# Sequence variants of a nanobody designed against ribonuclease VapC

Target, ribonuclease VapC from Pseudonocardiaceae: MIESVVDSSAILELFTAAQPSRGLRTRFLASGNAAPALLDAEVAHVLRRMARRGELSEQDAHDTLMDIRDSPISRSPHQPLVPRVWELRGSVTAYDAMYIALAEALDVPLLTCDAKLAGSNGHNAKIELFAQD

Starting nanobody (VHH), numbered sequentially along the chain: EVQLVESGGGLVQPGGSLTLSCAASGSISSIKAMAWYRQAPGKKRELVAGIRRGFPTIYMDSVKGRFTISRDNAKNSVYLQMNSLRAEDTAVYYCAAAKRFFGLELEKVNYWGQGTLVTVSS

Structure prediction before any mutation:
């Protein structure tokens, strides 16, 4: 049963931080999680940047990406979400709107470590913000 | 390169207890997950219990409540406490380690120990 949507910041916190937020870990492990399919592209982009900056080795970035690919996160297609994403265009980026629209459609909270997303308005998603570090 | 050395196997009566140990050495900082597998004669190797850094332990259903996996970070060791042993628990037990949190599936395991035999017999 899906009980939350997770964004890339939450997933990266869980898989790259030395000590991930305990609250986030507890929420993530308690039940099923979903994300728009674009999650994997966003994570790949961030991990590539972290590796280029020397924040992770190339091997660690690769292994982390494979872990996220293999994690039990249900990926949702974008097509059904597009009309709602367009409605939200005045309030949030399209990328954020995919997560918001999915959380609204499933009637579940969106878990994030991104304070900007958590402070967003103009939508009906419940957003739970978790601290990093 | 990581080396895994198991110990603690042996012969035990039904209802008895045994503790298996697995000591890891080498480039162990890359290890995200460790597990115990077992293989009985003529059977597939199966996951018994797993421990993933920062995630809850996992157990196969038939050992829940009887077996406990634990980790000693100072000794880079993983243990399997086996209580209430049954004849069906007879197998060679293998320590496994993975560089990924979700790498404990048989095909994804990166490192294996040599195995230690556990025999549960009257």
């Amino acid at each position: 049963m899906i009980e939350s949507v997770v964004d890339s910041s939450a997933i990266l916190e869980l898989f790259t931080a030395a000590q991930p937020s305990r609250g986030l870990r507890t929420r993530f492990l308690a039940s099923g999680n979903a994300a728009p399919a674009l999650l994997d592209a966003e994570v790949a982009h961030v991990l590539r940047r972290m590796a280029r900056r020397g924040e992770l080795s190339e091997q660690d970035a690769h292994d982390t990406l494979m872990d996220i690919r293999d994690s039990p996160i249900s990926r949702s297609p974008h097509q059904p979400l597009v009309p709602r994403v367009w409605e939200l265009r005045g309030s949030v980026t399209a990328y954020d709107a995919m997560y918001i629209a999915l959380a609204e459609a499933l009637d579940v909270p969106l878990l994030t470590c991104d304070a900007k997303l958590a402070g967003s308005n103009g939508h009906n998603a419940k957003i739970e913000l978790f601290a990093q570090d | 390169e990581v080396q895994l050395v198991e110990s603690g196997g042996g012969l035990v009566q039904p209802g008895g207890s045994l503790t298996l140990s697995c000591a890891a050495s080498g480039s162990i900082s890359s290890i995200k997950a460790m597990a115990w597998y077992r293989q009985a004669p003529g059977k597939k190797r199966e996951l018994v219990a797993g421990i993933r850094r920062g995630f809850p332990t996992i157990y196969m259903d038939s050992v829940k409540g009887r077996f406990t996996i634990s980790r000693d970070n100072a000794k880079n060791s993983v243990y399997l406490q086996m209580n209430s042993l049954r004849a069906e628990d007879t197998a060679v037990y293998y320590c496994a380690a993975a560089k990924r949190f979700f790498g404990l599936e048989l095909e994804k395991v990166n490192y294996w120990g040599q195995g230690t035999l556990v025999t549960v017999s009257s």

All structures and mutation effects described here come from computational prediction, not from measurement.

Step 1. Arg100Glu + Phe102Lys, both in the binder's CDR3, is predicted to diminish binding relative to the starting design, which remains the parent. In that design, Arg100 lies against target Asp63, Met66 and Asp67 and forms a salt bridge with Asp70, while Phe102 contacts target Phe15, Asp67, Ser71 and Pro72. The variant cannot be placed reliably on the target. A glutamate probably repels this acidic helix, and a lysine gives up the aromatic surface, but the two effects cannot be separated.

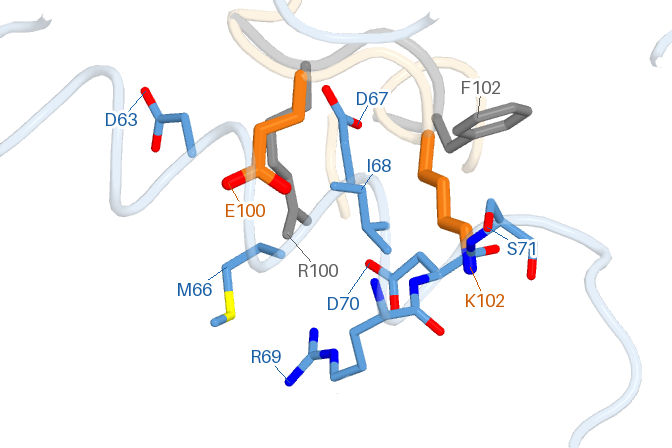
Arg100Glu + Phe102Lys overlaid on the parent's pose near target Asp63, Asp67 and Asp70, with old side chains gray, new ones orange and target residues blue. Dashes in these pictures mark polar contacts in a single prediction; the text goes by what most predictions agree on, which may be fewer bonds.

Step 2. Pro56Phe + Lys108Arg diminishes predicted binding and is not kept. In the parent, Pro56 of CDR2 rests on target Leu29, and Lys108 of CDR3 pairs with target Asp70. The variant has no dependable pose. Since arginine preserves the positive charge, replacing a compact, rigid proline with a bulky ring seems the likelier cause, although neither mutation is tested alone.

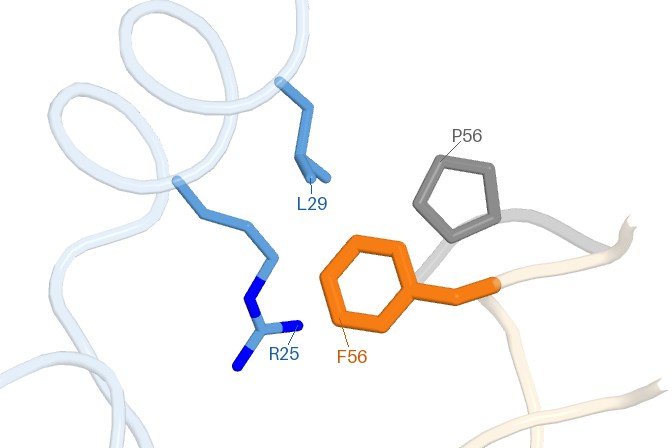
Pro56Phe overlaid on the parent's pose beside target Arg25 and Leu29.

Step 3. Gly54Ile + Phe102Tyr is predicted to boost binding, and the variant becomes the parent. In CDR2, Ile54 keeps the glycine's backbone hydrogen bond to target Arg25 and adds packing against target Leu14 and Pro20. Tyr102 makes the same contacts as the phenylalanine. The added nonpolar contact at position 54 is a plausible source of the gain, but this step does not isolate it.

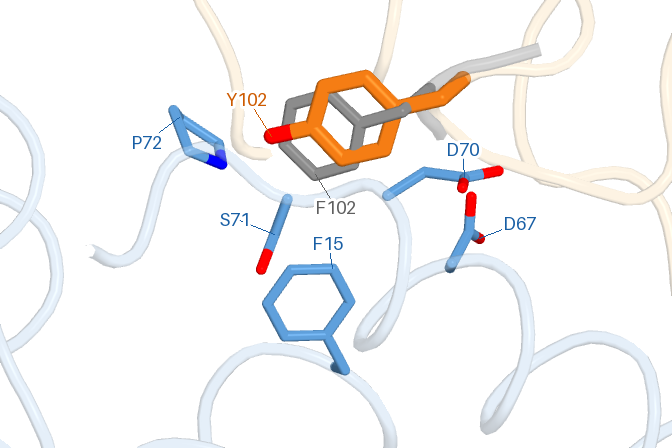
Phe102Tyr with target Phe15, Asp67, Asp70, Ser71 and Pro72.

Step 4. Ser30His + Lys99Tyr leaves predicted binding about the same, so the parent stands. In CDR1, His30 packs against target Asp60, which the serine only grazes. In CDR3, Tyr99 keeps the lysine's faint contact with target Asp63 and loses the one with Gln59. Both positions appear to lie at the rim of the interface, where these changes matter little.

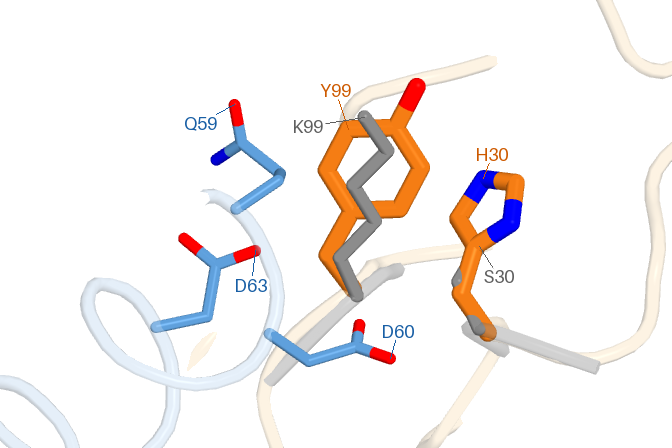
Ser30His + Lys99Tyr with target Gln59, Asp60 and Asp63.

Step 5. Lys99His has no clear effect on predicted binding and is not carried forward. Like the tyrosine, the histidine just brushes target Asp63, whereas the lysine also reaches Gln59. Losing a full positive charge here costs little despite the nearby aspartate, which suggests that the lysine is too loosely engaged to contribute.

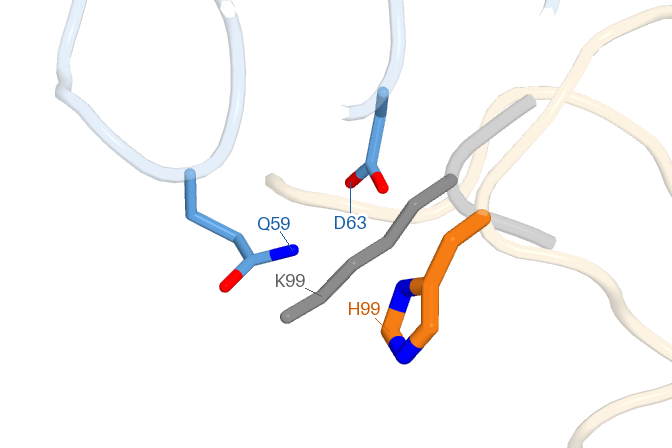
Lys99His with target Gln59 and Asp63.

Step 6. Phe55Asp + Arg100Asn is predicted to diminish binding sharply, and the parent is retained. Phe55 of CDR2 sits on target Phe15 and Leu29. Arg100 still lies along target Asp63, Met66 and Asp67, though in this parent its salt bridge is with Asp63. No reliable complex emerges for the variant. One mutation puts a charge on a hydrophobic patch and the other removes a charge from an acidic one, so either could be responsible.

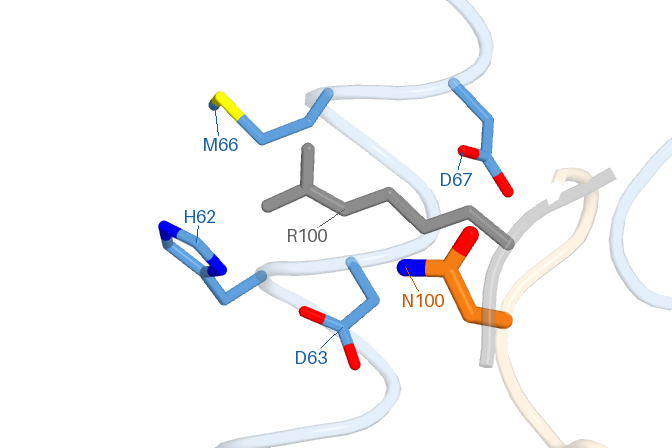
Arg100Asn with target His62, Asp63, Met66 and Asp67.

Step 7. With Phe101Asn, in CDR3, predicted binding diminishes, and the mutation is dropped. Asn101 keeps the backbone hydrogen bond to target Asp67 and adds another through its side chain, but the ring's packing on target Phe15 and Asp67 is gone. Binder Tyr102 also stops packing on Asp67. Elsewhere, binder Arg53 gains hydrogen bonds to the target backbone at Phe15 and Ala17, and binder Ile54 reaches Phe15. These additions apparently do not make up for the lost packing.

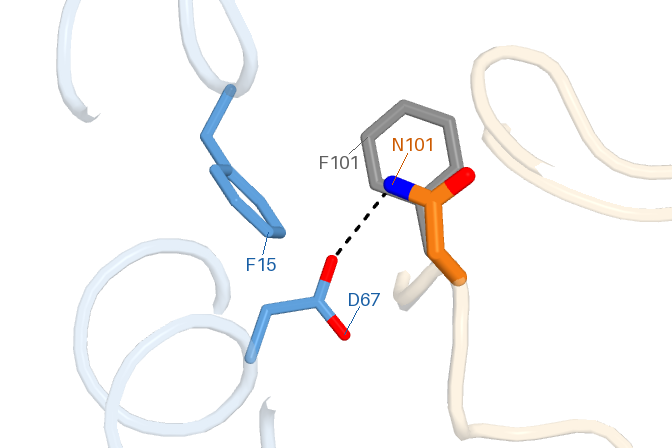
Phe101Asn with target Phe15 and Asp67.

Step 8. Arg100Tyr greatly diminishes predicted binding and is not adopted. The variant's position on the target is uncertain, so the explanation rests on the parent's contacts. Tyrosine offers ample surface but cannot form the arginine's salt bridge with target Asp63, and its rigid ring may follow the helix past Met66 and Asp67 less well than a flexible chain.

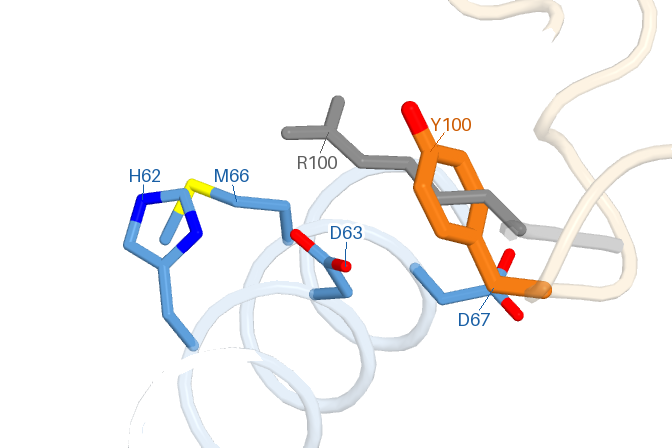
Arg100Tyr with target His62, Asp63, Met66 and Asp67.

Step 9. Ile54Tyr + Arg100Lys is predicted to diminish binding by a wide margin, leaving the parent in place. The variant lacks a trustworthy pose. Tyrosine may be too large for the site that Ile54 occupies by target Leu14 and Pro20. Lysine keeps the charge facing target Asp63, but is shorter than arginine and lacks its broad, hydrogen-bonding guanidinium group. Because the mutations come together, the loss cannot be assigned to either.

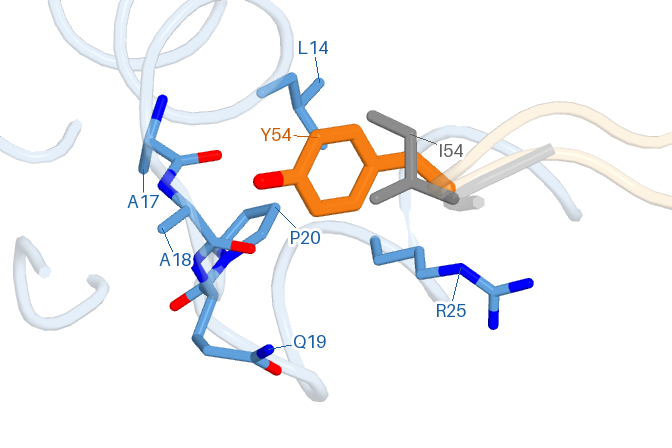
Ile54Tyr overlaid on the parent's pose near target Leu14, Ala17, Pro20 and Arg25.

Step 10. Arg100Asn alone strongly diminishes predicted binding and is discarded. Again there is no reliable pose. A short, neutral amide cannot form the salt bridge with target Asp63 and probably cannot span the helix to Met66 and Asp67. This mutation is therefore enough to produce a large loss like that of step 6, even with binder Phe55 intact.

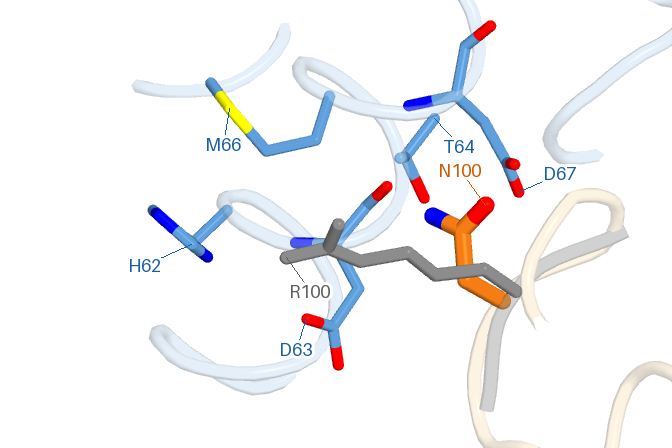
Arg100Asn overlaid on the parent's pose near target Asp63, Thr64, Met66 and Asp67.

Step 11. Phe55Met is predicted to diminish binding, so the parent keeps its phenylalanine. That ring packs against target Phe15 and Leu29, whereas the methionine variant has no well-defined placement. Methionine is nonpolar too, so hydrophobicity alone seems insufficient. The patch may prefer the flat, rigid surface of a ring to a slender, flexible chain.

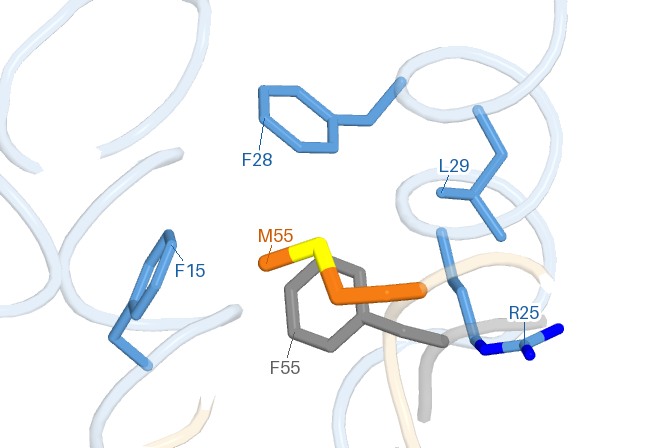
Phe55Met with target Phe15, Arg25, Phe28 and Leu29.

Step 12. After Lys32Arg, in CDR1, predicted binding is essentially unchanged, and the parent stays. The lysine only skims target Phe15 and Thr64. The arginine forms hydrogen bonds to Thr64 and the backbone of Phe15, plus a salt bridge with target Asp67. These richer contacts do not explain the neutral result, though the cost of stripping water from polar groups may offset them.

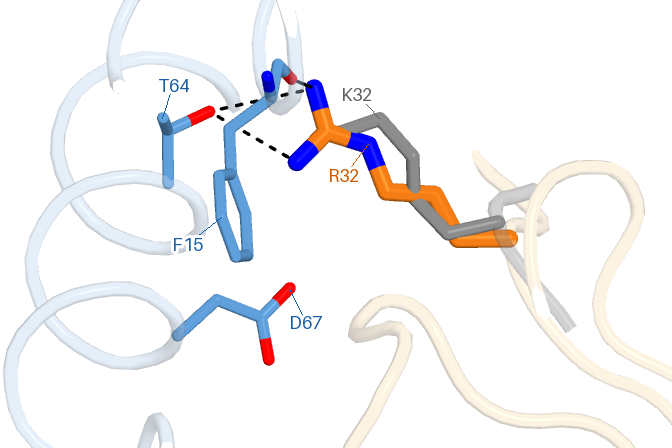
Lys32Arg with target Phe15, Thr64 and Asp67.

Step 13. Arg100Val is predicted to diminish binding severely and is set aside. The variant cannot be positioned with confidence. Valine is short, branched and uncharged, so it presumably loses both the arginine's extended packing along target Asp63, Met66 and Asp67 and its attraction to their acidic surroundings.

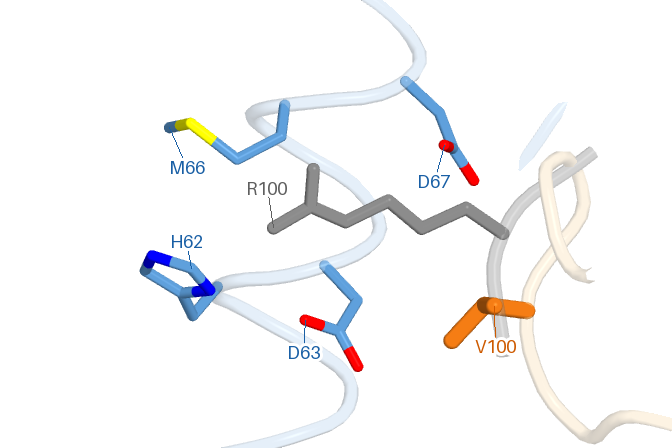
Arg100Val with target His62, Asp63, Met66 and Asp67.

Step 14. Phe55Asp alone diminishes predicted binding and is not retained. No dependable pose is obtained, but a small, charged carboxylate is probably a poor substitute for a ring lying on target Phe15 and Leu29. Both mutations of step 6 are thus unfavorable by themselves, with Arg100Asn the more damaging.

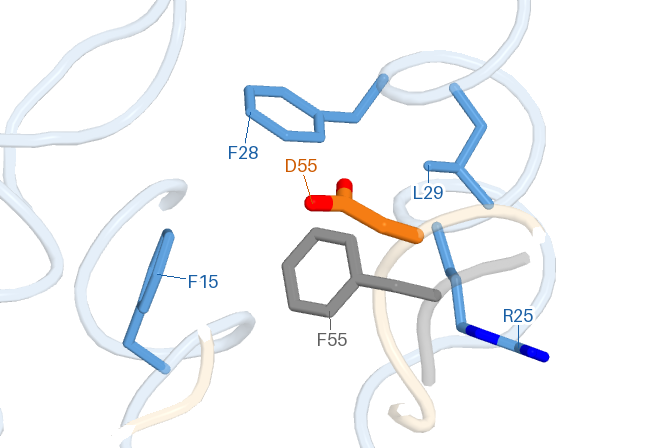
Phe55Asp with target Phe15, Arg25, Phe28 and Leu29.

Step 15. Phe101Ile is predicted to boost binding greatly, giving a new parent. Like the phenylalanine, Ile101 packs on target Phe15 and Asp67 and makes a backbone hydrogen bond to Asp67. Binder Arg53 gains hydrogen bonds to the target backbone at Phe15 and Ala17, and binder Ile54 gains packing on Phe15, while binder Tyr102 loses its backbone hydrogen bond to Asp67 and its contact with target Pro72. The same gains accompany the unfavorable asparagine of step 7, so they cannot be the whole explanation. A smaller residue may let CDR2 settle closer, with isoleucine also preserving the nonpolar contact that asparagine forfeits.

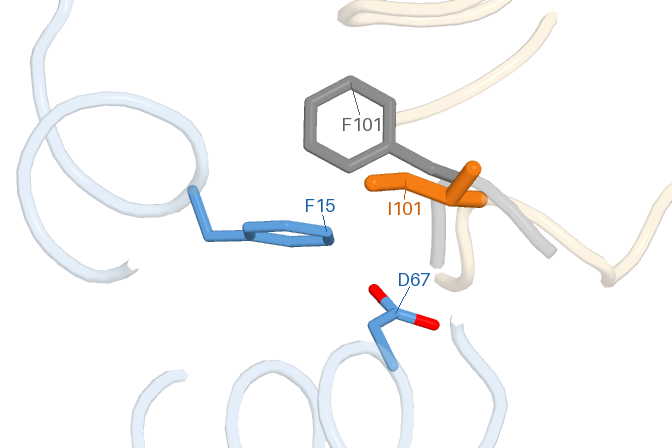
Phe101Ile with target Phe15 and Asp67.

Step 16. With Arg100Trp, predicted binding diminishes steeply, and the parent is unchanged. In this parent, Arg100 packs on target Asp63 and Met66, donates a hydrogen bond to the Met66 backbone, and forms salt bridges with Asp67 and Asp70. The variant's pose is unresolved. Tryptophan cannot make those salt bridges, and, as with tyrosine, bulk appears to be no replacement.

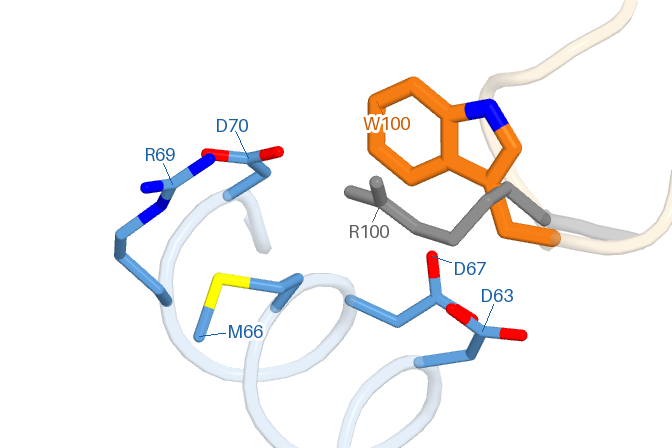
Arg100Trp overlaid on the parent's pose near target Asp63, Met66, Asp67, Arg69 and Asp70.

Step 17. Tyr102Phe, a return to the starting residue, boosts predicted binding and is carried forward. Both rings pack against target Asp67, Asp70 and Ser71, but Phe102 also recovers the backbone hydrogen bond to Asp67. Removing the hydroxyl may let the loop seat better alongside binder Ile101. This is consistent with Gly54Ile driving the gain in step 3, although the residue at position 101 differs there.

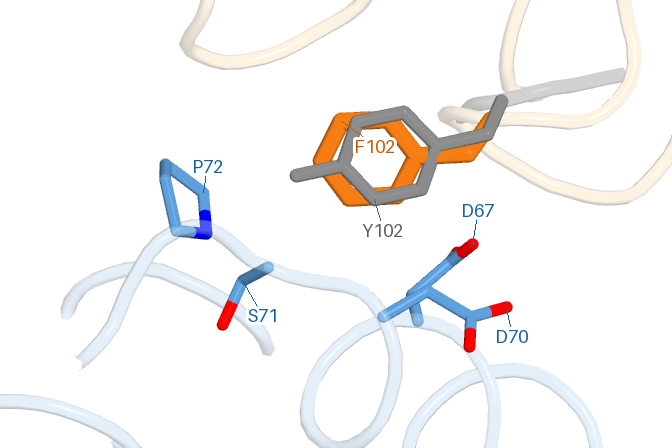
Tyr102Phe with target Asp67, Asp70, Ser71 and Pro72.

Step 18. Pro56Leu + Phe102Asn is predicted to diminish binding heavily, and neither mutation is kept. The variant yields no credible pose. Asparagine probably cannot cover target Asp67, Asp70 and Ser71 as the ring does, while leucine removes the proline's backbone constraint next to target Leu29. Their separate contributions are unknown.

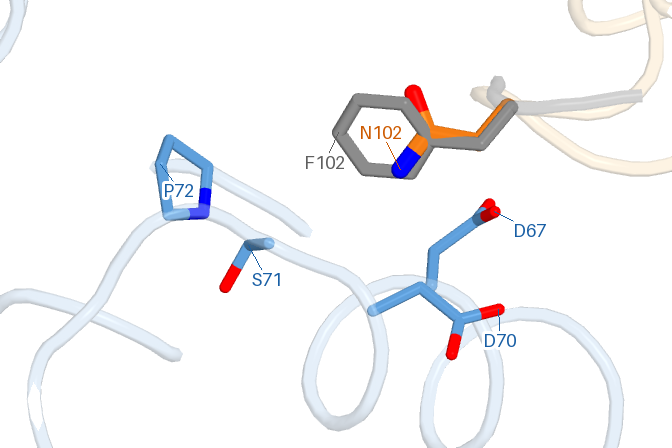
Phe102Asn overlaid on the parent's pose near target Asp67, Asp70, Ser71 and Pro72.

The best design overall is the variant from step 17: EVQLVESGGGLVQPGGSLTLSCAASGSISSIKAMAWYRQAPGKKRELVAGIRRIFPTIYMDSVKGRFTISRDNAKNSVYLQMNSLRAEDTAVYYCAAAKRIFGLELEKVNYWGQGTLVTVSS

It differs from the start by Gly54Ile + Phe101Ile, is predicted to bind far better, and has a confidently modelled interface.

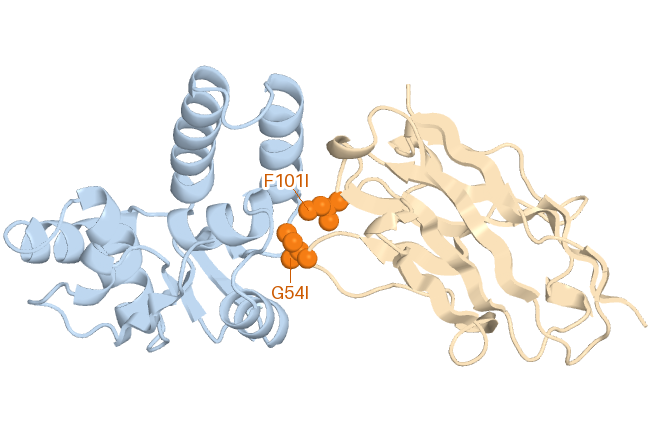
The final complex, with the target pale blue, the binder pale orange and the side chains of Gly54Ile + Phe101Ile as orange spheres.

The predictions favor a binder that engages both the target's acidic helix and its neighboring hydrophobic patch. On the helix, they favor arginine at binder position 100, packing along target Asp63, Met66 and Asp67 and pairing with Asp67 and Asp70 despite the nearby target Arg69. Beside it, they favor a compact nonpolar isoleucine at 101, against target Phe15, and phenylalanine at 102, with both backbones hydrogen-bonded to Asp67.

On the patch, the favored CDR2 places Ile54 on target Leu14 and Phe15, an aromatic Phe55 among target Phe15, Phe28, Leu29 and Pro72, and Pro56 on Leu29. Binder Arg53 adds hydrogen bonds to the target backbone. The preferences at 54 and 56 rest only on paired mutations, and position 53 is never varied.

The predictions disfavor replacing binder Arg100, whether with aromatic, small nonpolar or neutral polar residues, as well as aspartate or methionine at 55 and asparagine at 101. The changes tried at binder positions 30, 32 and 99 make little difference, even when they add contacts.